Side chains at the interface of a minibinder and an SH3 domain-containing protein

The surface covered by our binder mixes aromatic and charged side chains, drawn from helix, strands and loops, and reaches out to the target's C-terminus. The target is an SH3 domain-containing protein from Actinomycetes, possibly one domain of it, and the binder has 63 residues. Nothing here rests on binding measurements; every structure and outcome is predicted.

Target: MLRNIRAAAAAMTATAVAATGLVLGTAGSAHATGHGEGYYGVWASGVNVRAGGGETCYLYPSAANCPTVQTTVSNPAQVWVYCQEEGAQVVGGNPYWVWVRTASGHRGYMASYYIDNATNWIDGVPDC

Starting binder: MIVLVPFKYKGENYEVEVNLSKFKYDSVEMLRNKITFFVMWKYGIKDKNEVEVIADEEIAKLR

Co-folded model of the target and the binder:
């Protein structure tokens, strides 16, 4: 149920990494890879895209907190990745979960581990 | 700290109930972005460009 009111605007940099590009200690942490919010492949088969659990699922995604499997996705499917966040469950050593939209129009959380990307944190995808 | 946060969707004004204590943010801009995704999740909105969250420093400090 939506209710009317008024406006403001801002852009948010969700980068958890500081990048200065300067010589002084510029070697920082390992570089995240990614191309921002957009389509990414899935490298595994039968990956659950989860929902249910209300705000707990949204805030702290995990299989337990998001008990409803909306659909599954399998290589070579692509999903639209809206945002990423630390969830309540580590999968494959990756603590992050992504909120995605599938080609079938389902939206839900999946473990970021299954996104076809070289780093756990996906460069340019906002924090949820 | 539950607050009503205004947003526009397709040019119309709405509001959403947000528990600010459940969000981690260090700027108003970060908060707006998080509420944008929250609104999209809550109301089934597919396109971020259709949502404009209206949160300011007064709202951000209420957590």

The binder's first helix lays F37, F38, M40 and W41 across target Y58, Y82, W99 and their neighbors. Around them, binder K22 rests on target L59, K34 pairs with target D127, and the loop after the helix meets target Y82, R107 and E37. Each step swaps binder residues in the current lead, initially this design. Note that binder position 37 and target E37 are different residues.

N13→K + K46→L is predicted to be neutral for binding. Strand position 13 gives up a glancing contact with target R6. In the loop, leucine keeps the backbone hydrogen bond to target Y82 and packs against R101 and R107. The binder shifts, and M40 replaces G44 and I45 in backbone bonding to target R107. Gains and losses may cancel, and the lead stays.

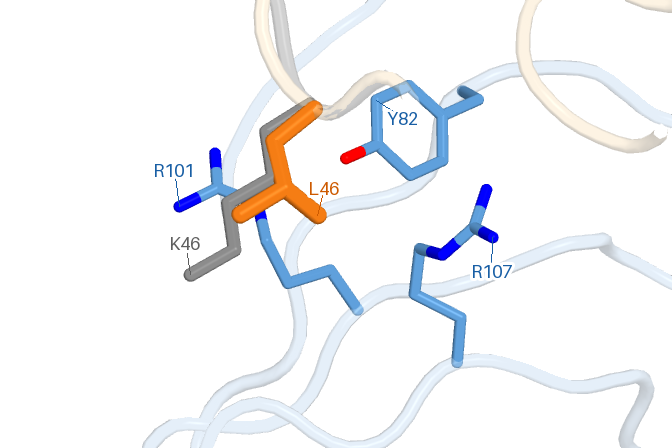
K46→L near target Y82, R101 and R107, with the old side chain gray, the new one orange and target residues blue. Each close-up shows one of several predicted models, with close polar atoms joined by dashes; the text counts only contacts that most of the models share.

For E29→Q + L31→I, the computed call is binding greatly weakened. Neither helix position has a steady hold on the target, yet the variant cannot be placed reliably. The contacts do not explain this.

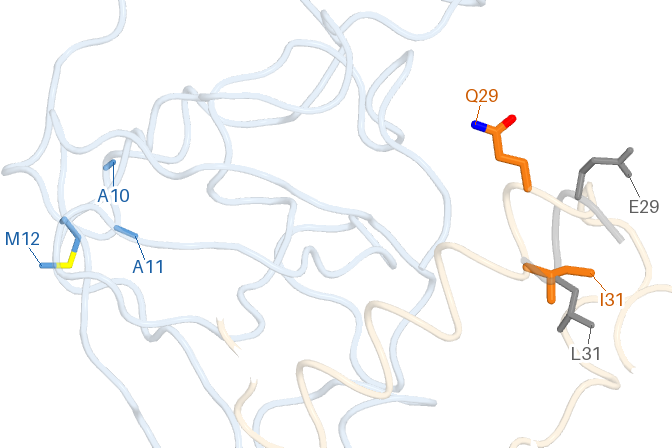
E29→Q + L31→I with target A10, A11 and M12.

E12→V leaves us with about as good a binder, by prediction. The pose moves, but neither glutamate nor valine at this strand position makes lasting contact with the target. We keep the lead.

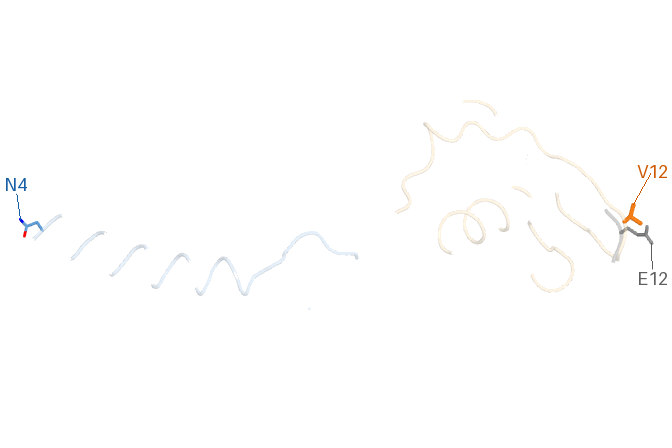
E12→V with target N4.

My read on M30→D is a probable loss in predicted affinity. This helix methionine only grazes target D127, and the aspartate variant has no dependable pose. Charge repulsion could contribute, but so could simply losing a long nonpolar side chain.

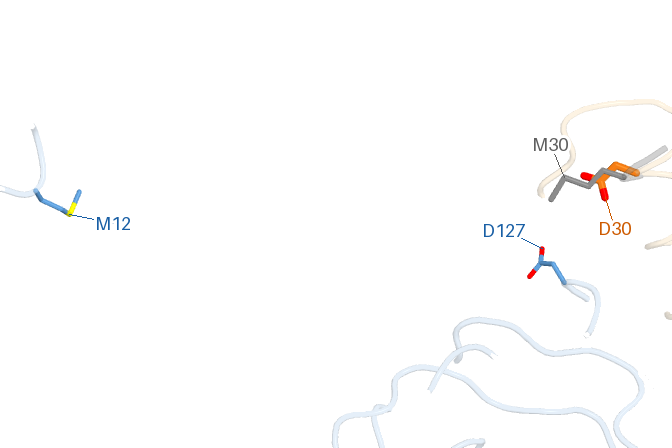
M30→D with target M12 and D127.

As a result of F23→L + F38→P, much of the predicted affinity is lost. Loop residue F23 has no steady target contact, whereas F38 packs against target E55 and Y58 and makes a backbone hydrogen bond with Y58. No clear complex emerges. Proline removes the aromatic ring and tends to break helices, making it the likelier cause, though the swaps are not separated.

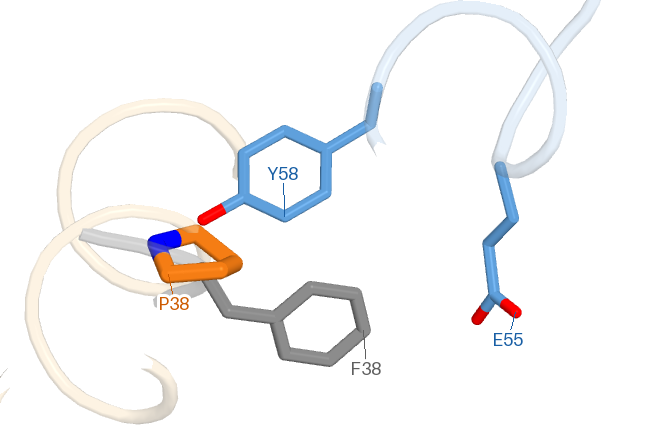
F38→P by target E55 and Y58, with the variant laid onto the earlier pose.

F37→M is predicted to be strongly unfavorable for binding. The phenylalanine packs among target Y82, C83, W99 and P126, and with methionine the binder's placement becomes uncertain. Being hydrophobic is apparently not enough here.

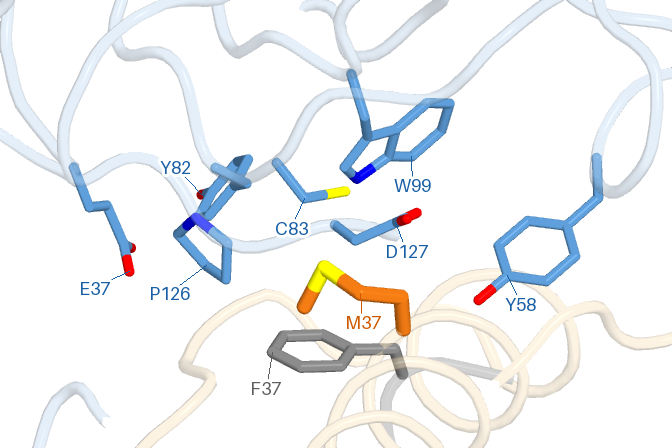
F37→M among target Y58, Y82, C83, W99 and P126.

For K46→D, the computed call is improved binding. Lysine offers just a backbone hydrogen bond to target Y82. Aspartate keeps it, adds packing and a backbone bond with target R101, and forms a salt bridge with R107, while I45 loses its bond to R107 as the pose shifts. Leucine also packed on these arginines, without an overall gain, so complementary charge is the plausible advantage. This variant becomes the current lead.

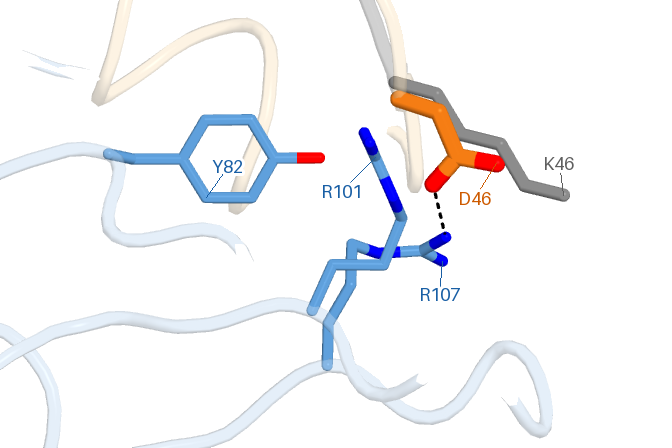
K46→D beside target Y82, R101 and R107.

F38→E leaves the binder far weaker in the model. The ring that lay against target Y58 is gone, and no trustworthy pose remains. Glutamate suits a helix, so the likely trouble is lost aromatic packing, perhaps worsened by a negative charge near target E55.

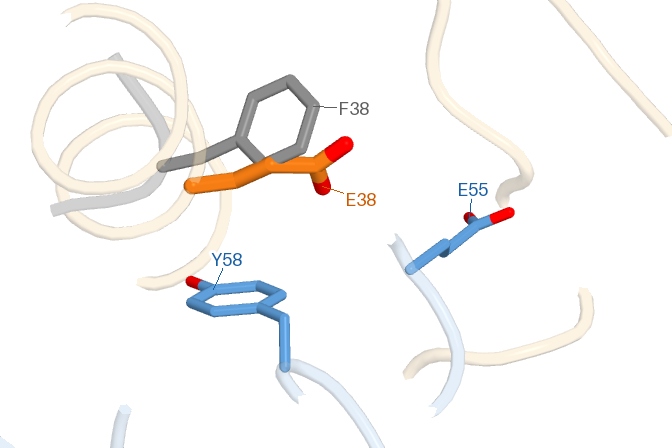
F38→E beside target E55 and Y58.

My read on M30→S + F37→R is a large drop in predicted affinity. Serine replaces the methionine skimming target D127, and a long, charged arginine replaces the ring that now packs on target E37, Y82, C83, W99 and P126. The model cannot settle on a pose. Both positions have proved sensitive alone, so either could be responsible.

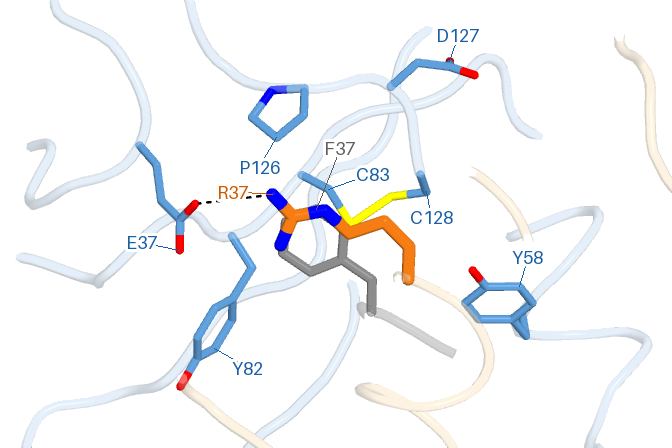
F37→R among target E37, Y58, Y82, C83 and P126.

With I45→E + K48→R, predicted affinity is neither gained nor lost. Both swaps preserve what these loop positions do: 45 still brushes target R107, and arginine keeps the salt bridge to target E37. The binder shifts and F38 loses its backbone bond to target Y58. The lead is unchanged.

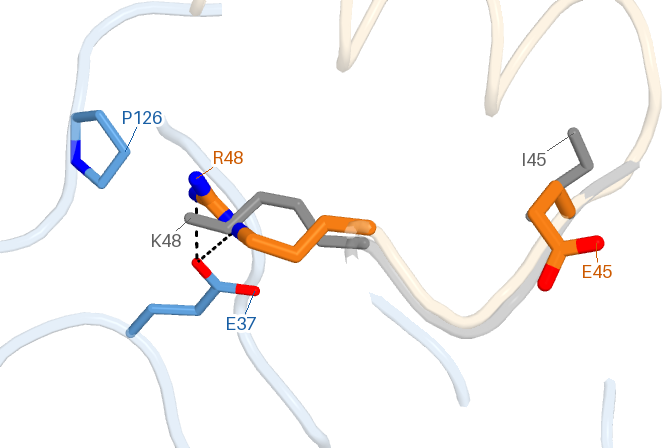
I45→E + K48→R with target E37 and P126.

K34→E is computed to be neutral for binding. The helix lysine packs on target D127 and C128 and forms a salt bridge with D127. Glutamate keeps the C128 packing but puts like charges close together, and the shifted pose again lacks the bond from F38 to target Y58. The salt bridge thus seems to add little, perhaps because water competes for it. K34 stays.

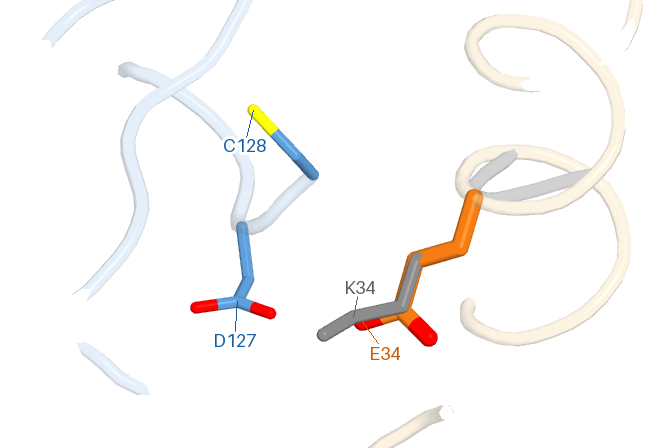
K34→E by target D127 and C128, with the old binder laid onto the new pose.

For F37→Q + M40→E, the call is a steep fall in predicted binding. Both original helix residues pack on target Y82 and W99, and with their polar replacements no convincing complex forms. Removing two nonpolar contacts from the same rings may be too much, though we cannot divide the cost.

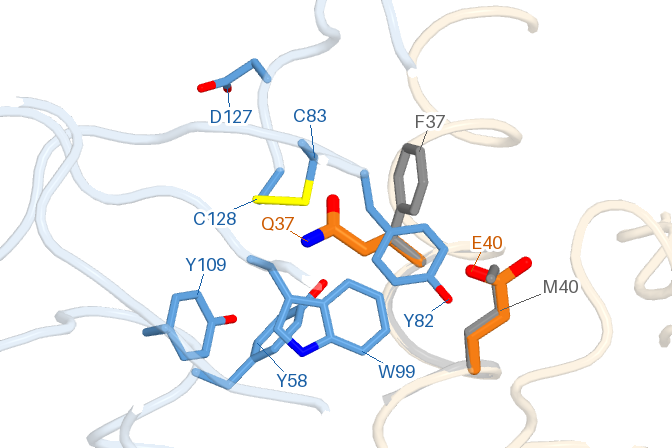
F37→Q + M40→E near target Y58, Y82, C83 and W99, with the variant laid onto the earlier pose.

N33→T leaves the binder stronger, by prediction. Asparagine at this helix position hardly reaches target P126, while threonine packs against it. Its methyl group plausibly suits the nonpolar proline ring. Binder K48 also gains packing on target E37. The current lead now carries T33 and D46.

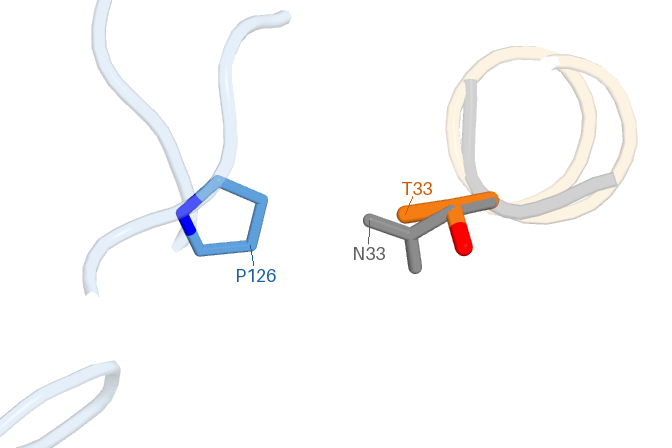
N33→T beside target P126.

My read on W41→M + I45→D is a heavy loss in predicted affinity. W41 spans target G54, E55, Y58 and W99, while I45 has only a faint contact with R107. The variant's pose is unresolved. Since position 45 earlier accepted an acidic residue, losing the broad tryptophan ring is the likelier explanation.

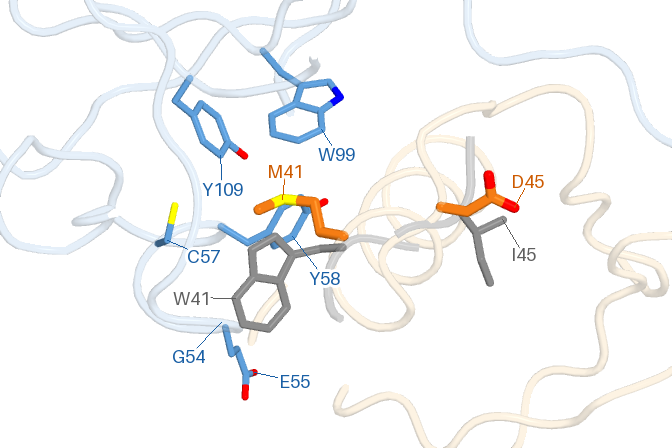
W41→M + I45→D with target G54, E55, Y58 and W99.

As a result of F37→M, now made on the newer lead, predicted affinity is lost. This time we have a pose to inspect. Methionine keeps target Y82 and C83 but loses E37, W99 and P126, and binder M40 also lets go of W99. The flexible chain seems to cover less than the ring, with no new bond to compensate.

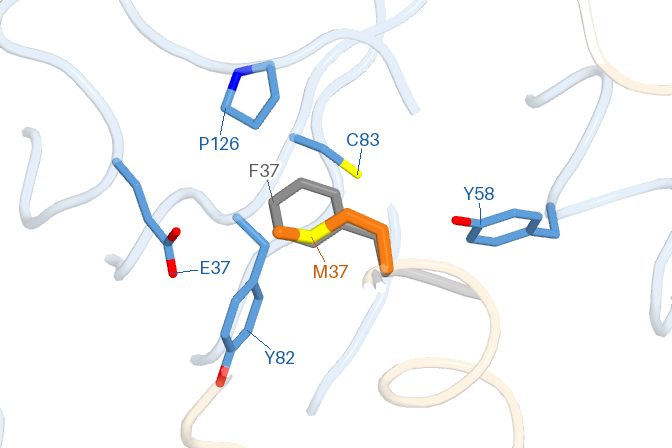
F37→M near target E37, Y58, Y82, C83 and P126, with the old binder laid onto the new pose.

M30→N is predicted to be unfavorable for binding. Asparagine skims target D127 just as methionine does, but the binder shifts, losing K22's packing on target L59 and F38's backbone bond to Y58. As an uncharged residue also costs something, repulsion cannot be the whole story at position 30. Methionine may help support the helix.

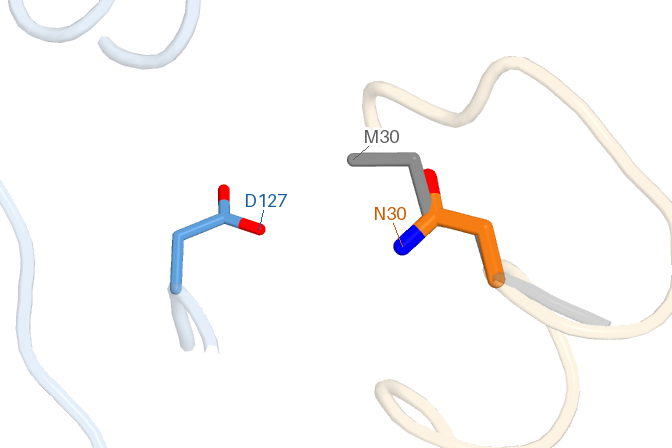
M30→N near target D127, with the old binder laid onto the new pose.

For F37→V + W41→Y, the computed call is binding sharply weakened. Both side chains shrink, at positions that together cover target G54, E55, Y58, Y82, C83 and W99, and the binder finds no reliable placement. Lost packing is a reasonable guess, but we cannot tell whether tyrosine alone could stand in for tryptophan.

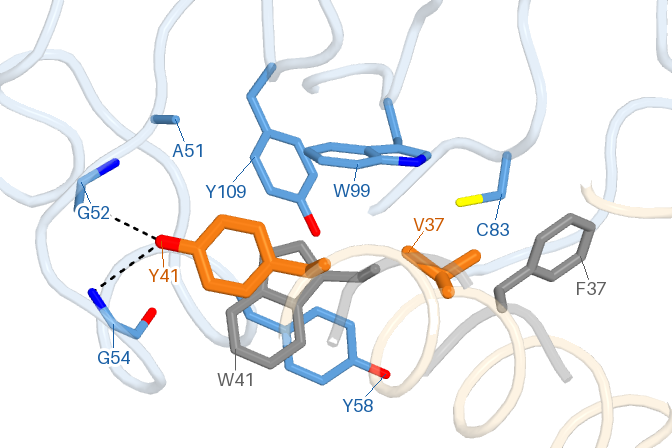
F37→V + W41→Y with target G54, Y58, C83 and W99.

F37→N + F38→Y leaves the binder stronger in the model. Asparagine retains only target C83 from the phenylalanine's packing partners, but gains a backbone hydrogen bond with Y58. Tyrosine still packs on target E55 and Y58, and trades the backbone bond to Y58 for a hydrogen bond to E55, a natural role for its hydroxyl. Binder M40 loses target W99. The new polar contacts may outweigh the lost packing, although neither swap can be credited alone. Both are kept, and position 37 evidently need not be aromatic in this pairing.

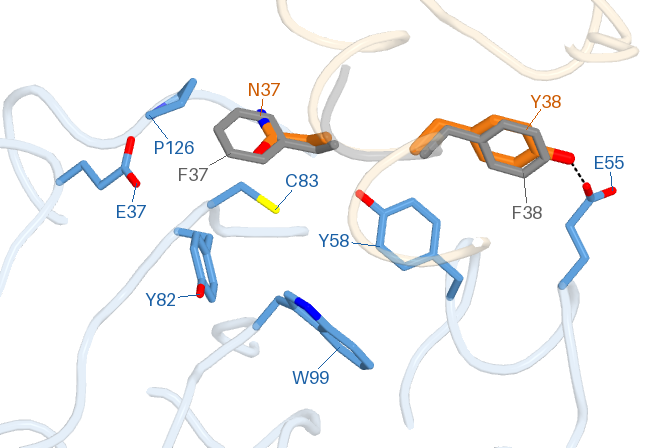
F37→N + F38→Y among target E55, Y58, Y82, C83 and W99.

This last lead is the best design overall. It carries N33→T + F37→N + F38→Y + K46→D, has a confidently modeled interface, and is predicted to bind far better than the start.

Final binder: MIVLVPFKYKGENYEVEVNLSKFKYDSVEMLRTKITNYVMWKYGIDDKNEVEVIADEEIAKLR

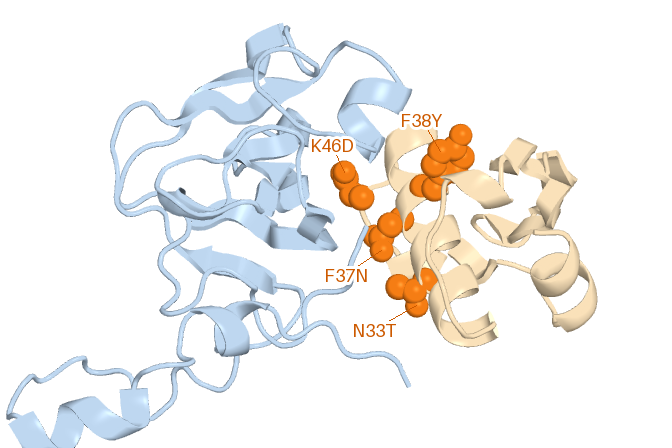
The final complex, with the target pale blue, the binder pale orange and side chains that differ from the start as orange spheres.

What does this target want? The predictions favor an aromatic ring at binder position 38 against target E55 and Y58, and keeping W41 across target G54, E55, Y58 and W99, though W41 was never changed alone. At 37 they favor asparagine paired with Y38, or otherwise phenylalanine. Around this center they favor threonine at 33 on target P126 and aspartate at 46 beside target R101 and R107. M40 remains on target Y82, and either lysine or arginine at 48 pairs with target E37.

The predictions tolerate the swaps tried at 12, 13, 34 and 45, the last when paired with R48. They disfavor methionine at 37, glutamate at 38 and short polar residues at 30, despite that position's slight contact. Proline at 38, arginine, glutamine or valine at 37, glutamate at 40 and smaller residues at 41 also look risky, as do the swaps at 29 and 31, but all of these were seen only in pairs.